# Mutations in a minibinder against the Aequorivita viral A-type inclusion protein

The target is the viral A-type inclusion protein from Aequorivita.

Target sequence: MKNLIWLGLTILLMSSCNNKEKSETVPVNTEVTQMQRIVAVHDALMPKMSTIGELSGKIQASIDVENPDDEKVSVLNDLKAANADMMEWMKDFGKNFTFEEINKGAPLSEEKQELLKSYEKSVNQLQEQMNTAIENGNKLIE

Starting binder sequence: NEKKIKLIKEYRERMSALIDEVIEIAASGSGEVTIEEAEQIIENFLMFYKRWVKKVLKKIKASQ

Here is the predicted structure of the unmutated complex.
């Protein structure tokens, strides 16, 4: 079983807080939707994948194979994990929501609305992970 | 602007590798990703890339 499948199932099960309570409050049109917030965070992370790749290459080239610096190895692993997690997030998110739901505002089922809450949490966690890995990588290159 | 173009090209290469992986999983017959799911995933990836490229081009135009 793949981690993505378990993550998706876990998210759905954690939303088993008894029947979705439909919010009777329809947002007034002046606010961005939850989907739009998630997409905006994701789009801001896309160029950071290239930054992480560049940092990873520089740090890897600086590691002495015979006496590897523990901090460099740790930061390199964090950078690689951040990019891998971004790729897996994109694959999982794109599997669970259609083009129309993501890009054209198509309405979500109640189950997909609950699932989307989990993706907002995970994309924000991914943003923190990627930003922290970049910050730590930049310190090693200075 | 050369730096922004370089970042787009590097991301395109990573996106291409991800698309190849999704296709290979779907073609494997494992059932983890169906052909229909692969099409959906790839369409979403390409739209994300298109949005980013469009933003970069808009910034370049604004700087002229």
């Amino acid at each position: 079983m793949k981690n993505l499948i378990w993550l998706g199932l876990t998210i759905l099960l954690m939303s088993s807080c008894n029947n979705k309570e439909k919010s009777e409050t329809v947002p007034v049109n002046t606010e961005v939707t939850q989907m739009q917030r998630i997409v905006a965070v994701h789009d801001a992370l896309m160029p950071k994948m290239s930054t992480i790749g560049e940092l990873s290459g520089k740090i890897q080239a600086s590691i002495d194979v015979e006496n590897p610096d523990d901090e460099k190895v740790s930061v390199l692993n964090d950078l690689k994990a951040a990019n891998a997690d971004m790729m897996e997030w994109m694959k999982d998110f794109g599997k669970n929501f259609t083009f129309e739901e993501i890009n054209k505002g198509a309405p979500l089922s109640e189950e997909k609305q609950e699932l989307l809450k989990s993706y907002e949490k995970s994309v924000n966690q991914l943003q923190e992970q990627m930003n922290t890995a970049i910050e730590n990588g930049n310190k090693l290159i200075e | 602007n050369e730096k922004k173009i370089k970042l787009i090209k590097e991301y395109r290469e990573r996106m291409s590798a991800l698309i190849d992986e999704v296709i290979e999983i779907a073609a494997s017959g494992s059932g983890e990703v169906t052909i229909e799911e692969a099409e959906q995933i790839i369409e979403n990836f390409l739209m994300f890339y298109k949005r980013w490229v469009k933003k970069v081009l808009k910034k370049i135009k604004a700087s002229q």

Every structure and binding outcome described here is computed rather than measured.

## Trial 1: W52F

Does the W52F variant bind better or worse than the starting binder? Better; predicted binding improves.

In binder helix 2, W52 rests against target M46 and P47. The smaller phenylalanine makes no consistent target contact in this model, while binder L18 gains one with target M90. Trimming the ring may let the binder settle more comfortably elsewhere. W52F is carried forward, and this variant becomes the parent sequence.

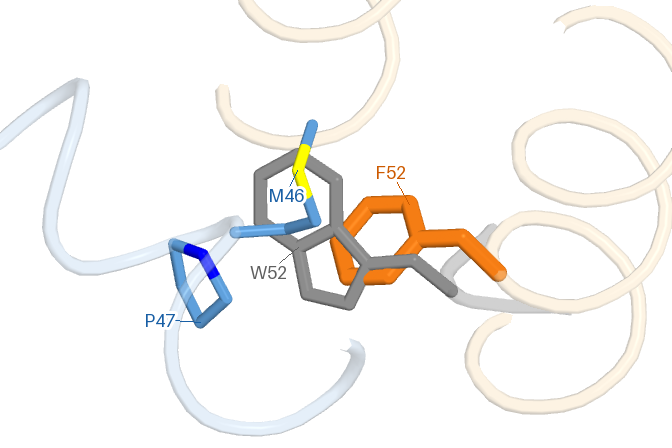
W52F beside target M46 and P47, with the old side chain in gray, the new one in orange and target residues in blue. Only one of the repeated predictions is pictured each time, with dashes for its possible hydrogen bonds; the discussion ignores those that don't recur across predictions.

## Trial 2: I41W

Briefly, what does I41W do to binding? It severely impairs it, according to the prediction.

I41, in binder helix 2, fits against target K91, G94 and K95. With tryptophan there, the binder cannot be placed reliably on the target. Glycine lets a neighboring helix come very close, so there is probably too little room for a double ring. The parent sequence keeps I41.

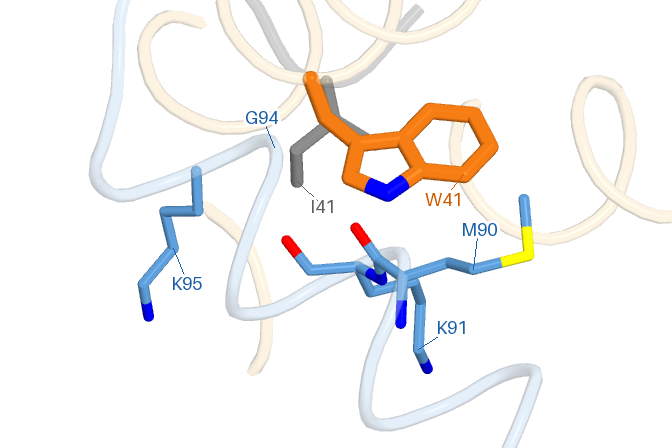
I41W overlaid on the parent's pose, with target M90, K91, G94 and K95.

## Trial 3: R14L

Is R14L likely to strengthen, weaken or preserve binding? It weakens it greatly, by this computed estimate.

From binder helix 1, R14 lies along target M49 and S50. Leucine is shorter and has no polar tip, and the variant finds no dependable binding position. Arginine may suit this mixed patch by offering a hydrocarbon stem to methionine and a polar end near serine. The mutation is dropped.

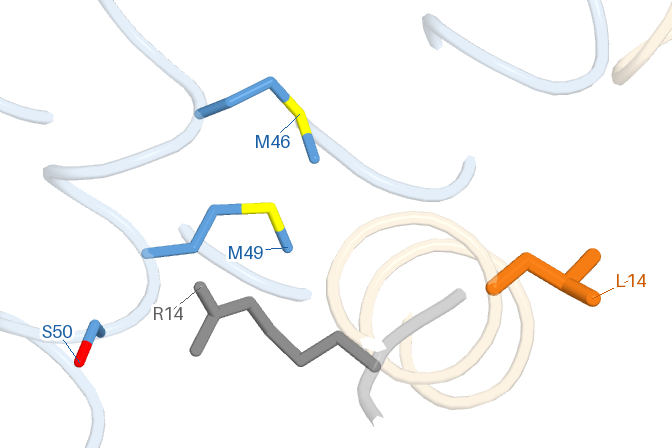
R14L overlaid on the parent's pose, with target M46, M49 and S50.

## Trial 4: E32I

Is binding enhanced by E32I? No, it is predicted to be sharply diminished.

E32 sits in a binder loop and only grazes target K95. The isoleucine variant's placement is uncertain, and so light a contact does not explain so large a loss. A branched, nonpolar residue might disturb the shape of the loop. E32 stays.

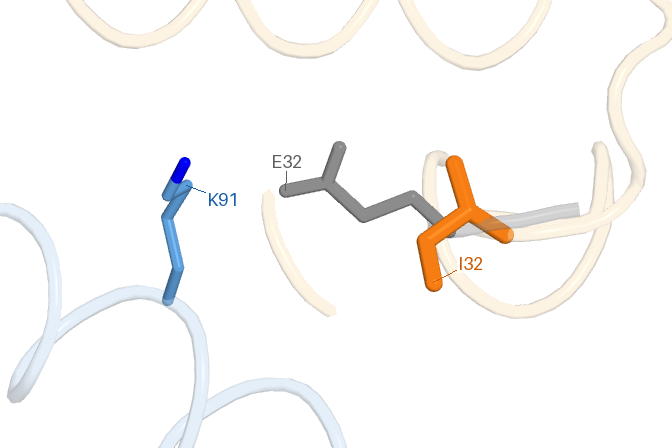
E32I overlaid on the parent's pose, with target K91.

## Trial 5: M15I

How would you describe the impact of M15I on binding? Strongly negative, the prediction suggests.

M15, in binder helix 1, brushes target M46 and M90. No reliable complex emerges with isoleucine, and those faint contacts say little about why. Both residues are hydrophobic, so shape may matter: methionine is flexible, whereas isoleucine branches next to the backbone. The parent sequence is unchanged.

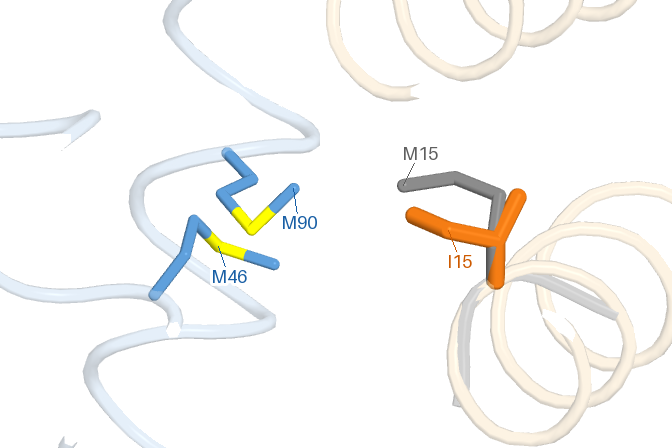
M15I overlaid on the parent's pose, with target M46 and M90.

## Trial 6: R14Y

Does the R14Y variant bind better or worse than the parent sequence? Much worse; predicted binding drops steeply.

Tyrosine replaces the helix 1 arginine that meets target M49 and S50, leaving the binder's position unresolved. Since both leucine and tyrosine fare badly, arginine's charge or flexible reach probably matters more than hydrophobic surface. R14 is retained.

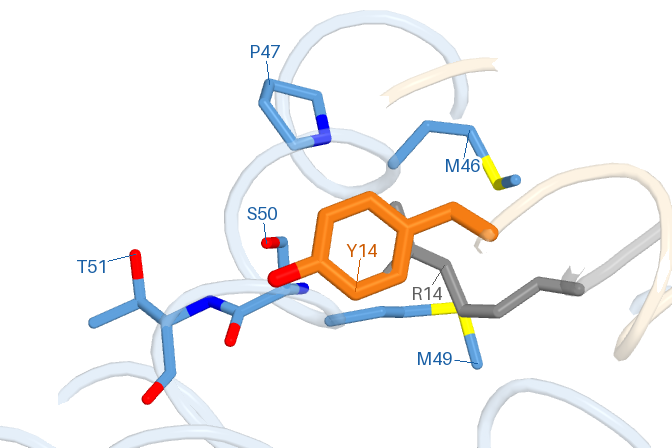
R14Y overlaid on the parent's pose, with target M46, P47, M49, S50 and T51.

## Trial 7: L18M

In short, how does L18M affect binding? It impairs it in the prediction.

L18, in binder helix 1, nestles against target M87 and M90. Methionine preserves the nonpolar character, yet the modelled complex is too uncertain to show new contacts. Leucine's compact fork may give these flexible target side chains a firmer surface. The mutation is not kept.

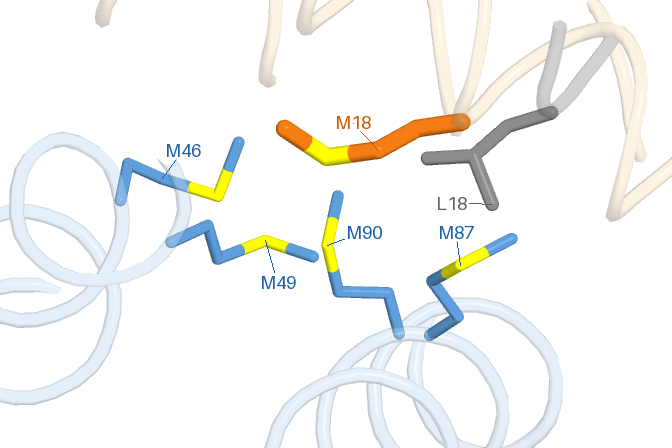
L18M overlaid on the parent's pose, with target M46, M49, M87 and M90.

## Trial 8: M47I

Would you expect M47I to strengthen, weaken or preserve binding? It weakens it, by this prediction.

M47, in binder helix 2, touches target F99 and N103. The isoleucine variant has no well-defined docking position. Branching near the backbone may put bulk where this part of the target cannot accommodate it. The parent sequence stands.

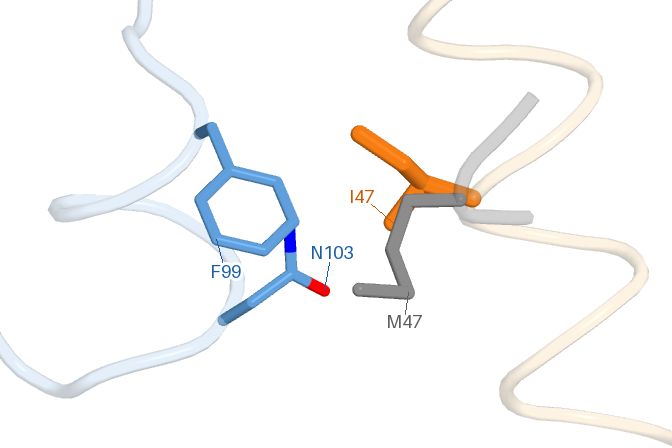
M47I shown with target F99 and N103.

## Trial 9: V22W

Does V22W enhance binding? No, modelled binding is greatly diminished.

The small V22 in binder helix 1 sits against target K91, which binder E21, I41 and F45 also contact. With tryptophan, no convincing arrangement of the two proteins appears. A large ring probably overcrowds this busy spot, and V22 remains.

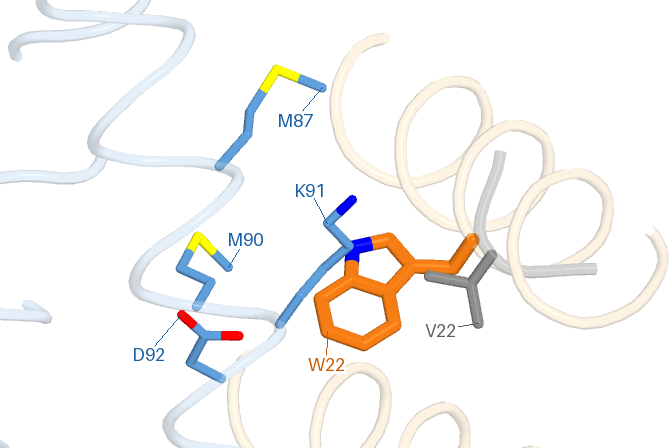
V22W overlaid on the parent's pose, with target M87, M90, K91 and D92.

## Trial 10: K55H

What impact does K55H have on binding? Negligible, most likely, as the two predictions are about level.

K55, in binder helix 2, forms a salt bridge with target D43. Histidine, shorter and mostly uncharged, keeps no regular contact with the target. The bridge appears dispensable, perhaps because binder R51 also pairs with D43. With nothing gained, the parent sequence keeps K55.

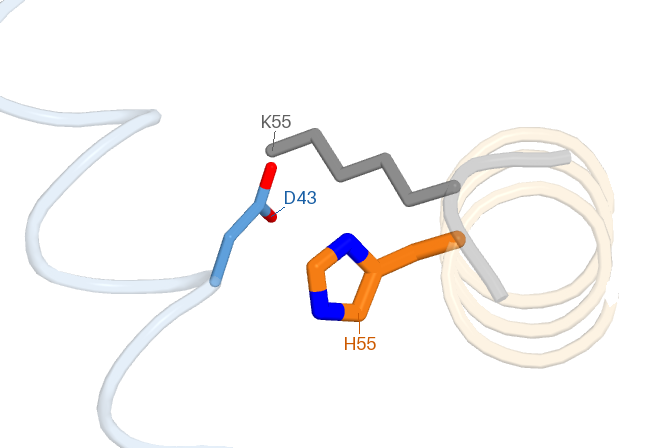
K55H shown with target D43.

## Trial 11: R51V

If you were choosing a variant to order, would you expect R51V to bind better or worse than the parent sequence? Worse; computed binding drops.

R51, in binder helix 2, makes a salt bridge to target D43 and a hydrogen bond to target N103. Valine's side chain can supply neither, and the variant cannot be positioned with confidence. Losing both polar links is the likely cost. R51 stays.

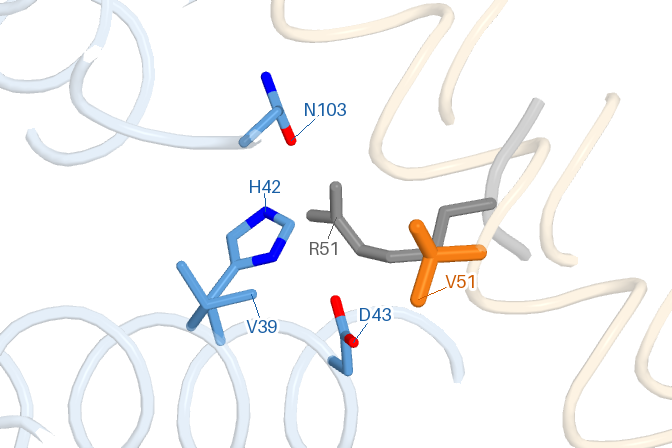
R51V shown with target V39, H42, D43 and N103.

## Trial 12: E21Y

Briefly, what does E21Y mean for binding? It is predicted to impair it badly.

E21, in binder helix 1, forms a salt bridge with target K91. Tyrosine exchanges that negative charge for a bulky neutral ring, and the binding arrangement becomes unclear. The lost charge pair, the added bulk or both may be responsible. The mutation is set aside.

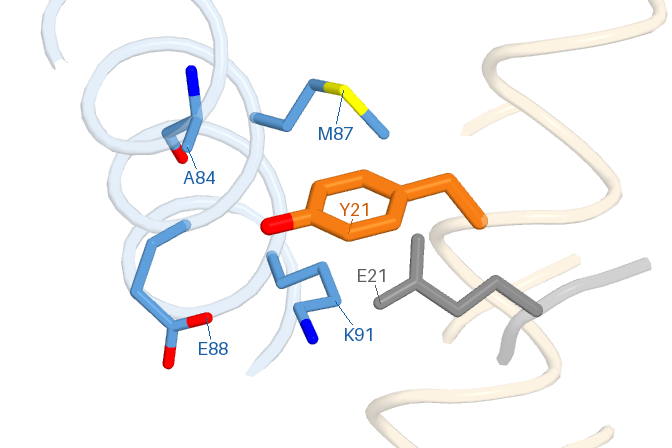
E21Y overlaid on the parent's pose, with target A84, M87, E88 and K91.

## Trial 13: M47R

At a best estimate, does M47R strengthen, weaken or preserve binding? It weakens it substantially, as modelled.

Where the helix 2 methionine meets target F99 and N103, arginine introduces a long, charged side chain, and no trustworthy complex results. Together with M47I, this suggests a site intolerant of awkward bulk, with charge possibly adding to the penalty. The parent sequence is unchanged.

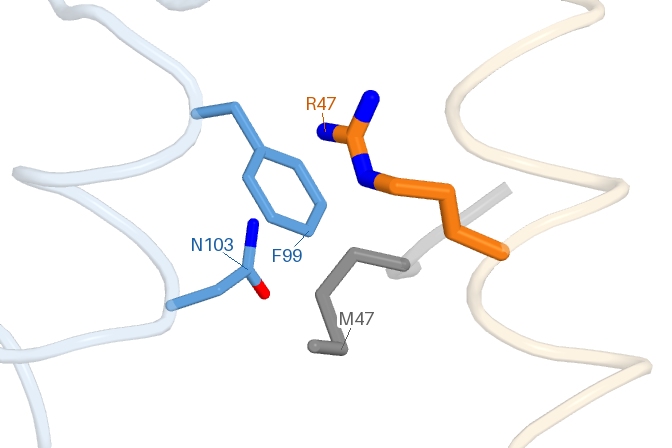
M47R shown with target F99 and N103.

## Trial 14: Y11W

Is binding enhanced by Y11W? No, it is expected to be far weaker.

Y11, in binder helix 1, leans on target M46. The tryptophan variant gives no clear placement from which to read contacts. Its wider ring may hold the binder away from the target helix. The mutation is not carried forward.

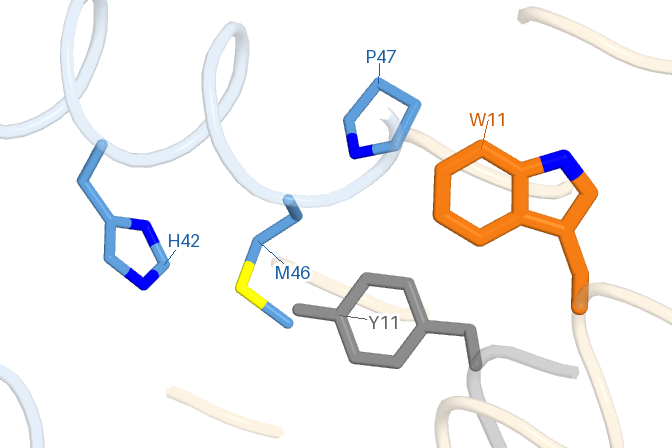
Y11W overlaid on the parent's pose, with target H42, M46 and P47.

## Trial 15: F45L

How would you describe the effect of F45L on binding? Strongly positive, the prediction suggests.

F45, in binder helix 2, contacts target M90 and K91, whereas leucine touches only M90. Elsewhere, binder Y11 gains contact with target M49, and binder R14 with target M87. There are apparent costs too: binder E21 comes near the like-charged target E88, binder E37 loses its salt bridge to target K95, and binder F48 loses contact with target I102.

Leucine probably fits the methionine-rich surface better than the larger ring, allowing an adjustment that outweighs these costs. F45L joins W52F in the parent sequence.

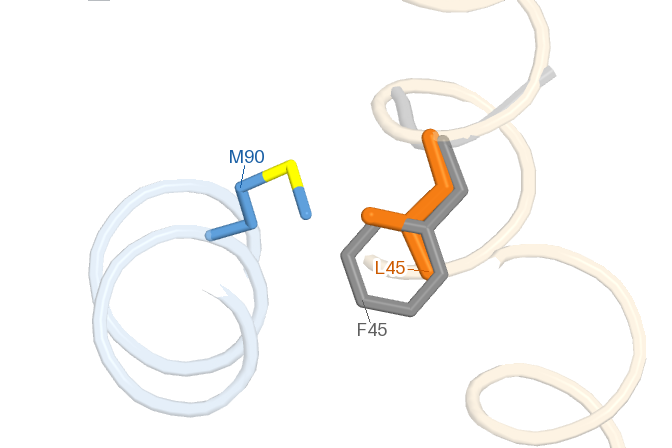
F45L with target M90, the previous binder overlaid on the new pose.

## Trial 16: M47G

Does the M47G variant bind better or worse than the parent sequence? Better; modelled binding improves.

In the current parent, M47 on helix 2 rests against target F99. Glycine only skims that ring, and no new contact accounts for the gain. Removing the side chain may relieve crowding enough to offset glycine's usual cost to a helix. That would fit the isoleucine and arginine results, although those trials precede F45L. M47G is carried forward.

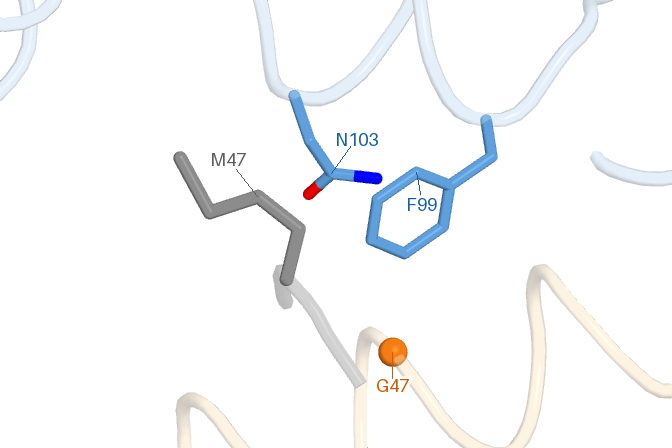
M47G shown with target F99 and N103.

## Trial 17: Y11N

In short, what does Y11N do to binding? It improves it, according to the prediction.

Y11, in binder helix 1, lies against target M46 and M49. Asparagine replaces this packing with a hydrogen bond to the backbone of M46, while binder L18 trades contact with target K91 for target M90. Given the tryptophan result, a small polar residue seems to suit this position better than a large ring. Y11N is kept.

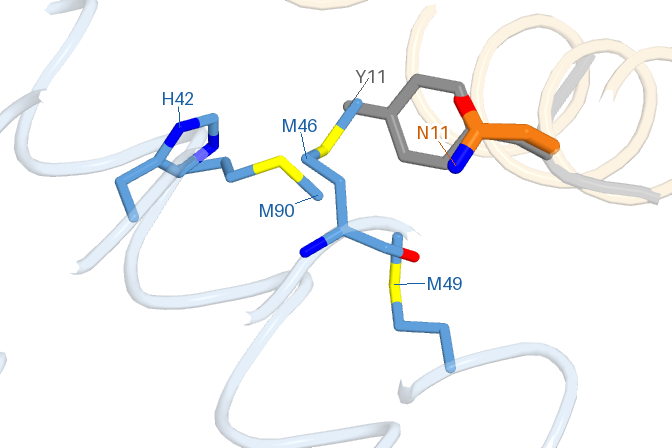
Y11N shown with target H42, M46, M49 and M90.

## W52F, F45L, M47G and Y11N together

The best design of the series carries these four mutations. It is predicted to bind far better than the starting binder, and its interface is modelled with confidence.

Final binder sequence: NEKKIKLIKENRERMSALIDEVIEIAASGSGEVTIEEAEQIIENLLGFYKRFVKKVLKKIKASQ

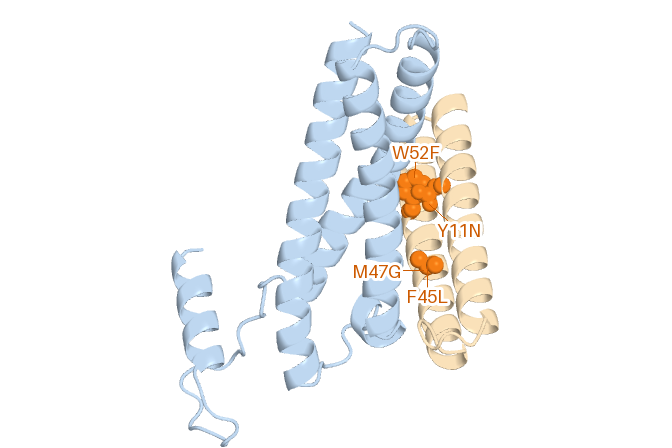
The whole final complex, with the target in pale blue, the binder in pale orange and the side chains that differ from the start as orange spheres.

## What this target wants from a binder

The predictions favor moderately sized hydrophobic side chains against the target's methionines. In the final model, binder M15, L18 and L45 gather around target M90, with L18 also reaching M87. Binder F48 meets target H42, M90, F93 and I102, and binder F52 now rests on target M46 and P47. Beside target K91, the compact binder residues V22 and I41 are preferred to tryptophan.

Around this core, the predictions favor matched polar partners: binder N11 with the backbone of target M46, binder R14 with target M49 and S50, binder E21 with target K91, and binder R51 with target D43 and N103. Binder Q40 and N44 also hydrogen-bond to the target backbone around G94 and F97, although they, like F48, go untested.

The predictions argue against tryptophan at binder positions 11, 22 and 41, isoleucine at 15 and 32, methionine at 18, and hydrophobic replacements for the charges at 14, 21 and 51. At position 47, facing target F99, they favor glycine and disfavor isoleucine and arginine. Every predicted gain comes from a smaller side chain, but shrinking R14 or R51 is costly, so the favored approach is to trim bulk while keeping those polar partners.